Side-chain substitutions in a minibinder against a bacterial HIT domain

The target was a bacterial HIT domain with the sequence: MACLGCRLANGREAIHTVYEDDFVTCLLDHDPFSEGHTLIIPKRHAVEQEELDDPLAKAVMEASQIVSRAIKLLYRPDGITICQNGGVFNELTHFHLHVVPRTAERPFSEFWSAARTNPQSQQLSRTREMLSSSIAAIIACQ

The starting design was a 70-residue minibinder: DDEVKRERAREAIEAYRRGDLEDAGRLGAIFKAMVKNYGLDPSRYLTEEEQEQLEYAADLMEEYLRRANR

Folding the sequences together gives this model.
């Protein structure tokens, strides 16, 4: 498959996966706004949000709830931003939902305009271990 | 990475010792999941007493999480 998003969602290029089920793969953003910034990517190809059928849209939202609870358990952020870039702003050309840990001292405008840190691969691996374990803890309590 | 696992176990026990049961429970629940995910032997990281302390705190947090989901 030629789409990078499809390859990421189906394990062909995914590196820092924190959660996976039959419908979605959740992996760390390689250019995160903050530690734990996660992407939820459906395994079926879709570009825009309205292309998600009901089962897939449900699976995406359910995964976002699991990831959000795990982020709160692990990081105790001031809040969570959930967003999706459509059209020309979707550089992956494959639907993906951002789940972003937030603190009050960093305004949301930095998400769109500030240069981001590109953490070392070792740091992303440690974040993956922590967040995947937090997700496992959340799932065990459902 | 064994260093991450050891650090997390120490942070959880330190929270317990200072009386912060919420933090001890949060970190304990995550460590407990890590033990299961990686097939760890908890005795490599915690004394028997520390394991009991962390399990108590984690159980409180897990009960809170289950009630929050009802």
């Amino acid at each position: 498959m030629a789409c990078l998003g499809c390859r990421l969602a189906n394990g062909r290029e995914a590196i820092h996966t924190v959660y996976e089920d039959d419908f979605v793969t959740c992996l760390l953003d390689h250019d995160p706004f903050s530690e734990g910034h996660t992407l939820i990517i459906p395994k079926r190809h879709a570009v825009e949000q309205e292309e998600l059928d009901d089962p897939l849209a449900k699976a995406v939202m359910e995964a976002s709830q699991i990831v959000s609870r795990a982020i709160k358990l692990l990081y105790r952020p001031d809040g969570i931003t959930i967003c999706q870039n459509g059209g020309v702003f979707n550089e992956l050309t494959h639907f993906h939902l951002h789940v972003v840990p937030r603190t009050a001292e960093r305004p949301f405008s930095e998400f769109w305009s500030a240069a981001r840190t590109n953490p070392q691969s070792q740091q992303l691996s440690r974040t993956r271990e922590m967040l995947s374990s937090s997700i496992a803890a959340i799932i065990a309590c459902q | 990475d064994d260093e991450v696992k050891r650090e997390r176990a120490r942070e959880a026990i330190e929270a317990y010792r200072r009386g912060d049961l919420e933090d001890a429970g949060r970190l304990g629940a995550i460590f407990k999941a890590m033990v299961k995910n990686y097939g760890l032997d908890p005795s490599r990281y915690l004394t028997e007493e520390e394991q009991e302390q962390l399990e108590y705190a984690a159980d409180l947090m897990e009960e809170y999480l289950r009630r929050a989901n009802r």

All structures and outcomes here were computed, and none has been tested by experiment.

The first mutant combined Lys5→Met and Asp23→Asn, and its predicted affinity sank below that of the starting design, which remained the running best. Lys5, on the binder's first helix, had formed a salt bridge with target Glu129, whereas methionine found no lasting partner. Asp23, on the second helix, had formed one with target Arg76, and asparagine kept only a hydrogen bond. Either loss of charge pairing could have been responsible.

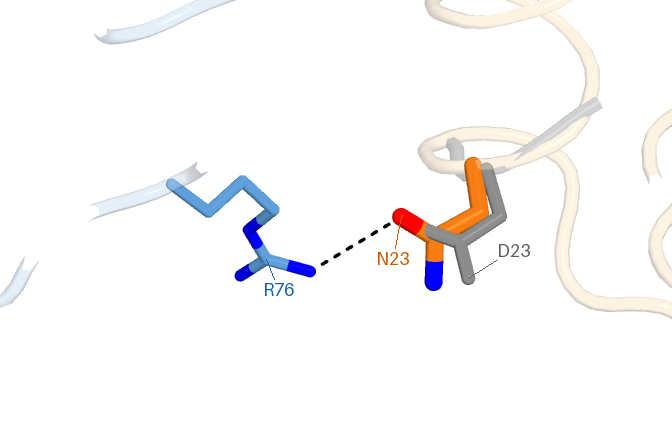
Asp23→Asn beside target Arg76, with the old side chain in gray, the new one in orange and the target's residues in blue. Here and below, any dashes link polar atoms that lie close in one sampled model; some don't hold up in repeat predictions, and the text doesn't count them.

The computed outcome of Arg8→Asn with Arg26→Tyr was a large loss of binding. Arg8 had rested against target Met130. Arg26 had lain along target Leu73 and Arg76 and hydrogen-bonded to the backbone of Leu73 and Leu74. The mutant could not be placed reliably on the target, but neither replacement offers arginine's combination of reach and hydrogen-bond donors.

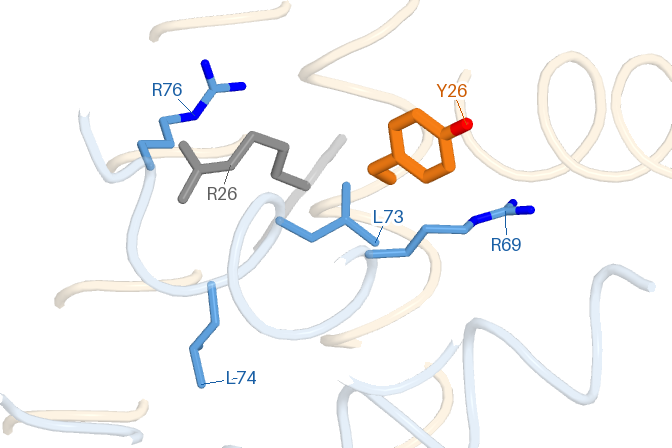
Arg26→Tyr with target Arg69, Leu73, Leu74 and Arg76.

Under Ala29→Lys and Met34→Phe, the modelled interaction was strongly disfavoured. On the second helix, Ala29 had only grazed target Ala137, while Met34 had leaned on target Ser133. No dependable binding arrangement emerged. A long charged chain or a rigid ring may have been hard to fit against these small target residues.

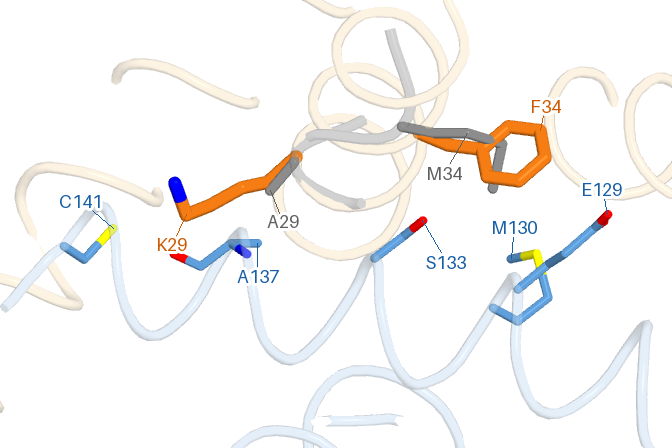
Met34→Phe and Ala29→Lys with target Glu129, Met130, Ser133, Ala137 and Cys141.

For Glu3→Asn with Ala33→Lys, predicted affinity showed a steep decline from the running best, and the mutant's position on the target was uncertain. Glu3 had hardly reached target Arg126, but Ala33 had sat against target Ala136 and Ala137. Helices that meet through alanines leave little room, making lysine the likelier cause, although it was not tested alone.

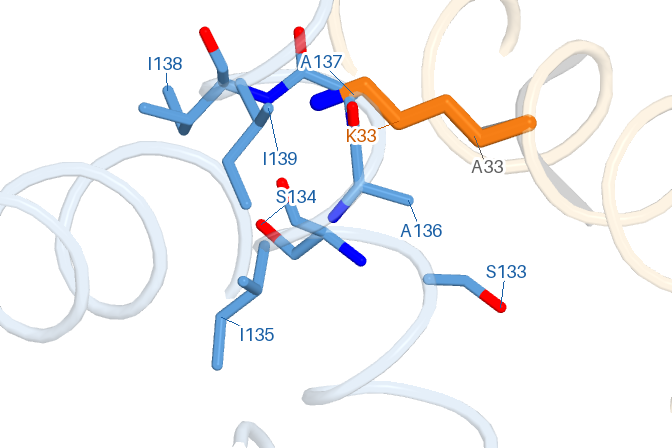
Ala33→Lys, laid onto the earlier design's pose, with target Ser133 to Ile139.

Ala29→Val was predicted to make no real difference to binding, and it was not retained. Valine pressed against target Leu73 and Ala137, where alanine had merely brushed the latter. Meanwhile, binder Ala33 lost contact with target Ala136, so the added hydrophobic packing may have been offset one helical turn away.

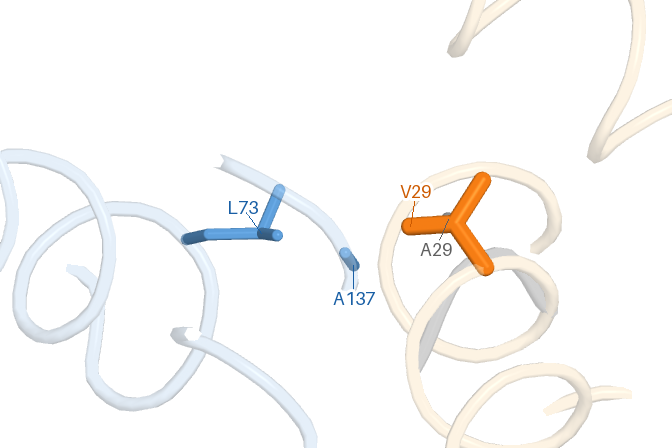
Ala29→Val with target Leu73 and Ala137.

The predicted affinity of the Asp23→Tyr mutant fell far below the running best. Tyrosine lay against target Arg76 but could not reproduce the salt bridge. Elsewhere, binder Tyr38 gained a hydrogen bond to target Ser132, but binder Val4 and Arg8 came away from target Arg126 and Met130, and binder Arg26 lost its hydrogen bond to the Leu73 backbone. This single substitution suggested that the charge pair helped to seat the whole binder.

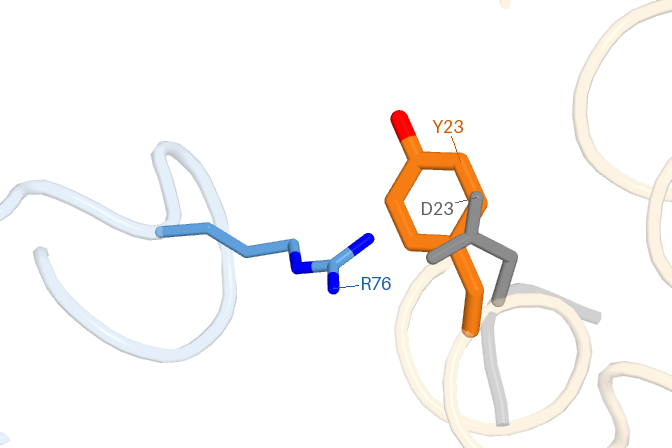
Asp23→Tyr with target Arg76.

Asp1→Ser with Asn69→Leu gave no real change in computed binding, and the starting design stayed in place. At the binder's N-terminus, serine gave up the salt bridge to target Arg126 but kept a backbone hydrogen bond to target Glu129. On the third helix, Asn69 had only skimmed the target's Arg69, Cys141 and Gln142, and leucine settled against Arg69 and Cys141. The effects may have cancelled, or both may have been small.

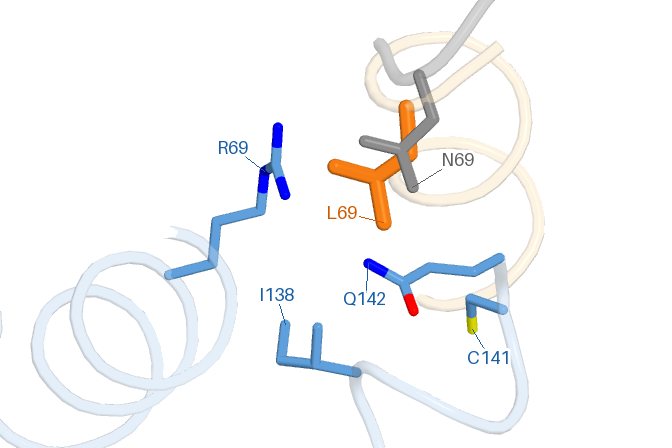
Asn69→Leu with target Arg69, Ile138, Cys141 and Gln142.

With Asn69→Met alone, the predicted interaction was favoured, and this mutant became the running best. Methionine packed against the target's Arg69 and Cys141, as leucine had, and also against Gln142. Its flexible, unbranched chain probably filled a space that the short, polar asparagine had left loose. The comparison with leucine was imperfect, since that mutant had carried a second substitution.

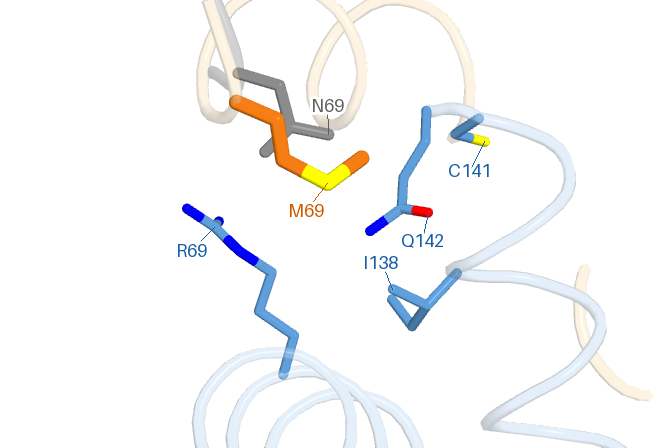
Asn69→Met with target Arg69, Ile138, Cys141 and Gln142.

Met34→Asn with Glu62→Phe brought a sharp decline in predicted affinity. In the running best, Met34 had touched target Met130 and Ser133. Asparagine stayed against Ser133 and hydrogen-bonded to it and to Glu129, but left Met130. On the third helix, phenylalanine kept Glu62's contact with target Cys141 and added Ala137. These new contacts did not explain the result, though burying a polar amide in place of methionine may have been costly.

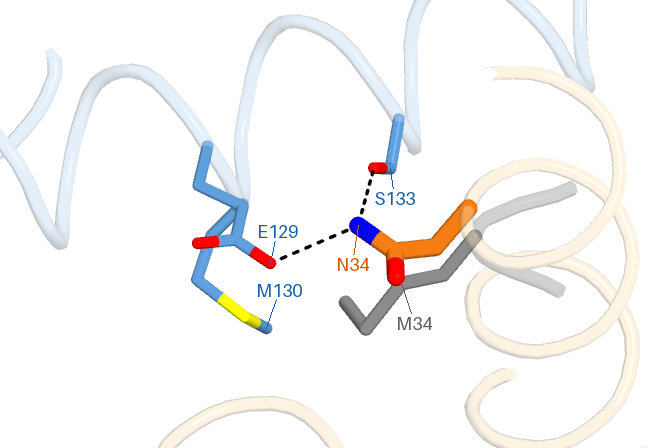
Met34→Asn with target Glu129, Met130 and Ser133.

Lys5→Phe with Asn37→Ser was predicted to improve binding, and both were carried into the new running best. Phenylalanine gave up the salt bridge to target Glu129 and only brushed that residue. Asn37, on the second helix, had lightly touched target Ser132, Ser133 and Ala136, and serine grazed only Ala136. Binder Val4 and Met34 also lost contact with target Met130, and binder Asp1 came near the like charge of Glu129. The contacts offered no clear reason for the predicted gain, but the Lys5 salt bridge was evidently dispensable here.

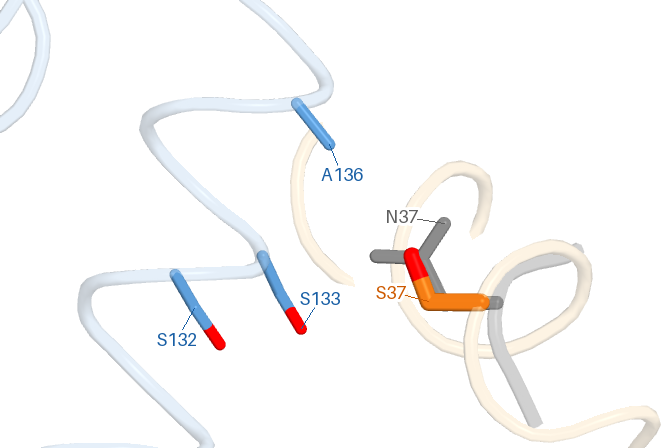
Asn37→Ser with target Ser132, Ser133 and Ala136.

The mutant carrying Ala33→Lys and Met34→His had a predicted affinity far below the running best. The contacts of Ala33 with target Ala136 and Ala137, and of Met34 with target Ser133, gave way to no trustworthy arrangement. Lysine at position 33 had again accompanied a large computed loss, consistent with crowding, although histidine may have contributed.

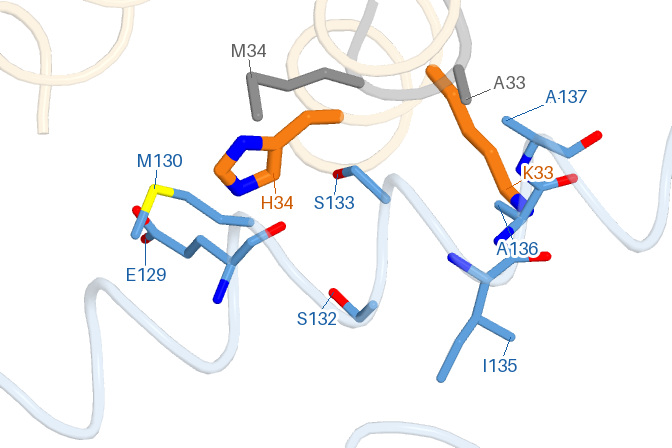
Ala33→Lys and Met34→His, laid onto the earlier design's pose, with target Glu129, Met130, Ser132, Ser133 and Ile135 to Ala137.

The computed outcome of Arg66→Val was a large loss of binding. Arg66, on the third helix, had lain against target Cys141, and with valine the binder had no well-defined placement. That modest contact hardly accounted for so large an effect. Valine is short, β-branched and less suited to helices, so it may have both lost reach and unsettled the binder.

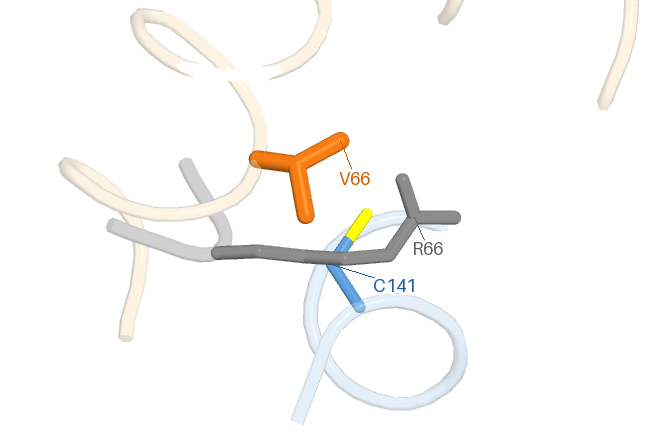
Arg66→Val with target Cys141.

Under Asp1→Ser and Tyr38→Phe, the modelled interaction was favoured, and the pair entered the running best. Serine again kept the backbone hydrogen bond to target Glu129, shedding both the salt bridge to target Arg126 and the like-charge approach to Glu129. On the second helix, phenylalanine lost the hydrogen bond that Tyr38 had been making to target Arg128, but its ring remained against Glu129. Relief of repulsion and removal of a hydroxyl that is costly to desolvate were both plausible explanations, and they could not be separated.

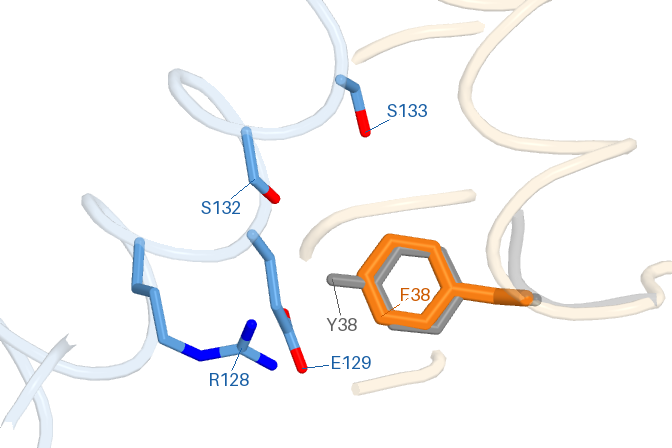
Tyr38→Phe with target Arg128, Glu129, Ser132 and Ser133.

For Arg8→Met with Asp23→Tyr, predicted affinity declined steeply, and no credible complex was found. Arg8 had rested on target Met130, and Asp23 had paired with target Arg76. Because Asp23→Tyr alone had already caused a large predicted loss, this mutant said little about methionine at position 8.

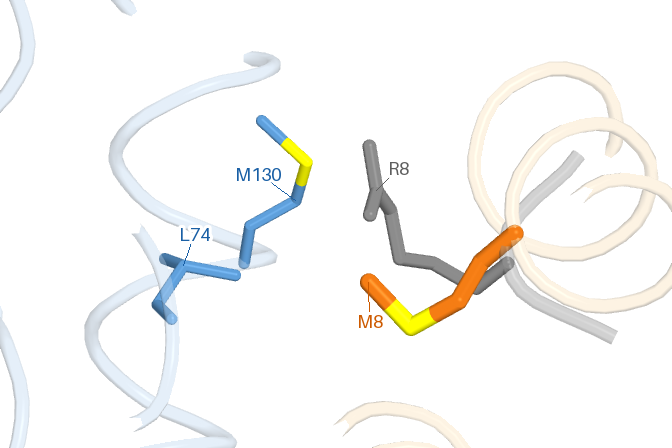
Arg8→Met with target Leu74 and Met130.

Ser1→Glu with Glu62→Asp was predicted to impair binding severely, and the binder's placement was left unresolved. Ser1 had made the backbone hydrogen bond to target Glu129, and Glu62 had touched target Cys141. Glutamate could have restored repulsion near Glu129, while aspartate, shorter and a poorer helix former, could have weakened the contact with Cys141.

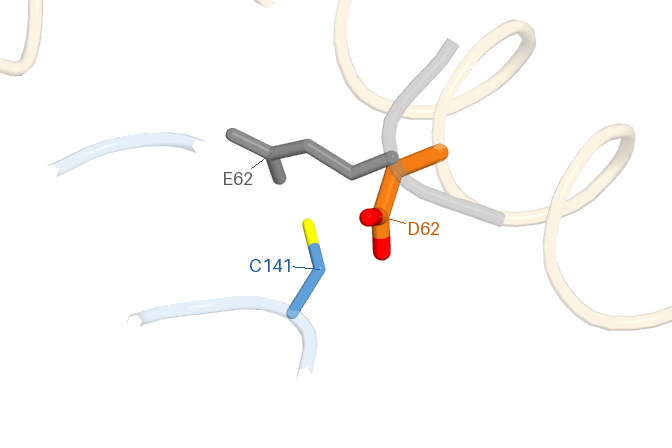
Glu62→Asp, laid onto the earlier design's pose, with target Cys141.

With Phe5→Gly and Leu65→Lys, predicted affinity dropped far below the running best. Phe5 had by then settled against target Glu129, and Leu65, on the third helix, lay against target Cys141. The mutant could not be positioned with any certainty. Glycine removed a ring and may have loosened the first helix, while lysine put a charge into a largely hydrophobic contact.

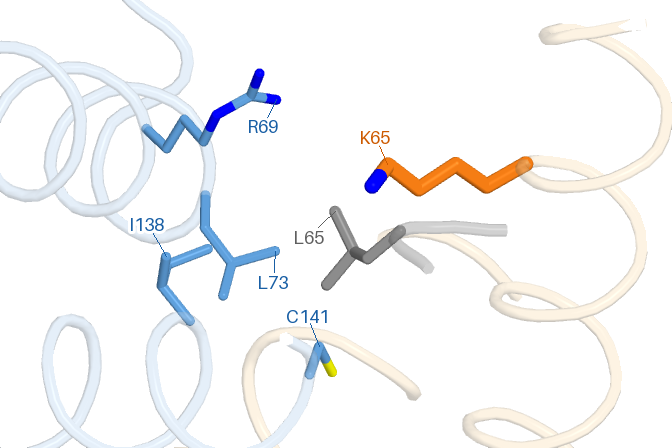
Leu65→Lys, laid onto the earlier design's pose, with target Arg69, Leu73, Ile138 and Cys141.

The computed outcome of Asp23→Arg with Glu62→Asp was a large loss of binding, with no reliable arrangement on the target. Arginine replaced the salt-bridge partner of target Arg76 with a like charge, and aspartate again shortened the side chain that had met target Cys141. Repulsion would fit the other results at position 23, but Glu62→Asp had also appeared in an earlier large predicted loss.

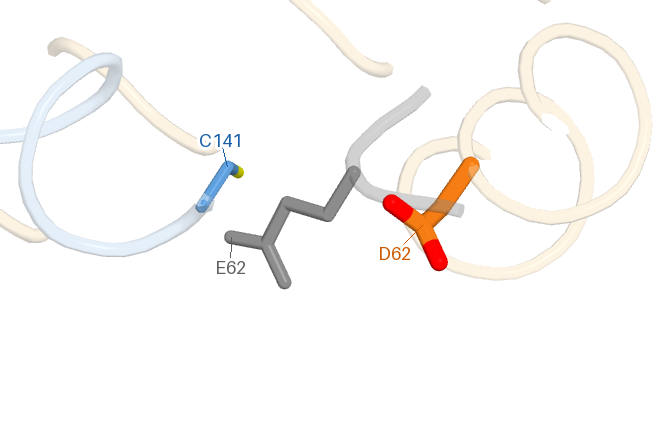
Glu62→Asp, laid onto the earlier design's pose, with target Cys141.

The best design overall carried Asp1→Ser, Lys5→Phe, Asn37→Ser, Tyr38→Phe and Asn69→Met. It had a confidently modelled interface and was predicted to bind far better than the starting design.

Its sequence was: SDEVFRERAREAIEAYRRGDLEDAGRLGAIFKAMVKSFGLDPSRYLTEEEQEQLEYAADLMEEYLRRAMR

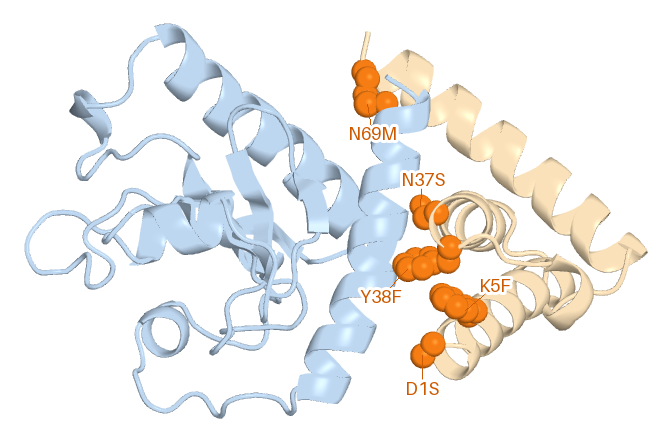
The whole final complex, with the target in pale blue, the binder in pale orange and the side chains that differ from the start as orange spheres.

Against this target, the predictions favoured keeping the centre of the interface on the binder's second helix. That meant an acidic residue at position 23 facing target Arg76, arginine at 26 reaching the backbone of target Leu73 and Leu74, and a small residue at 33 against target Ala136 and Ala137. Nonpolar Ile30 and Met34 completed this face against target Ser133, with Ile30 also meeting Leu73, Leu74 and Ser134. Of these positions, only 23 was varied alone, and Ile30 was never varied.

On the third helix, the predictions favoured long side chains around target Cys141: Glu62, Leu65, Arg66 and Met69, the last being the only substitution to give a computed gain by itself. Binder Met61, also untested, covered target Leu73. Near target Glu129 they favoured uncharged residues, with serine at 1 and phenylalanine at 5 and 38, together with serine at 37, although these arrived in pairs. Binder Val4 and Arg8 stayed against target Arg126 and Met130.

The predictions argued against losing the negative charge at 23 or placing valine at 66 and, less directly, against lysine at 29, 33 or 65 and replacement of Arg8, Arg26, Met34 or Glu62. Extra contacts alone were no guarantee of better predicted binding.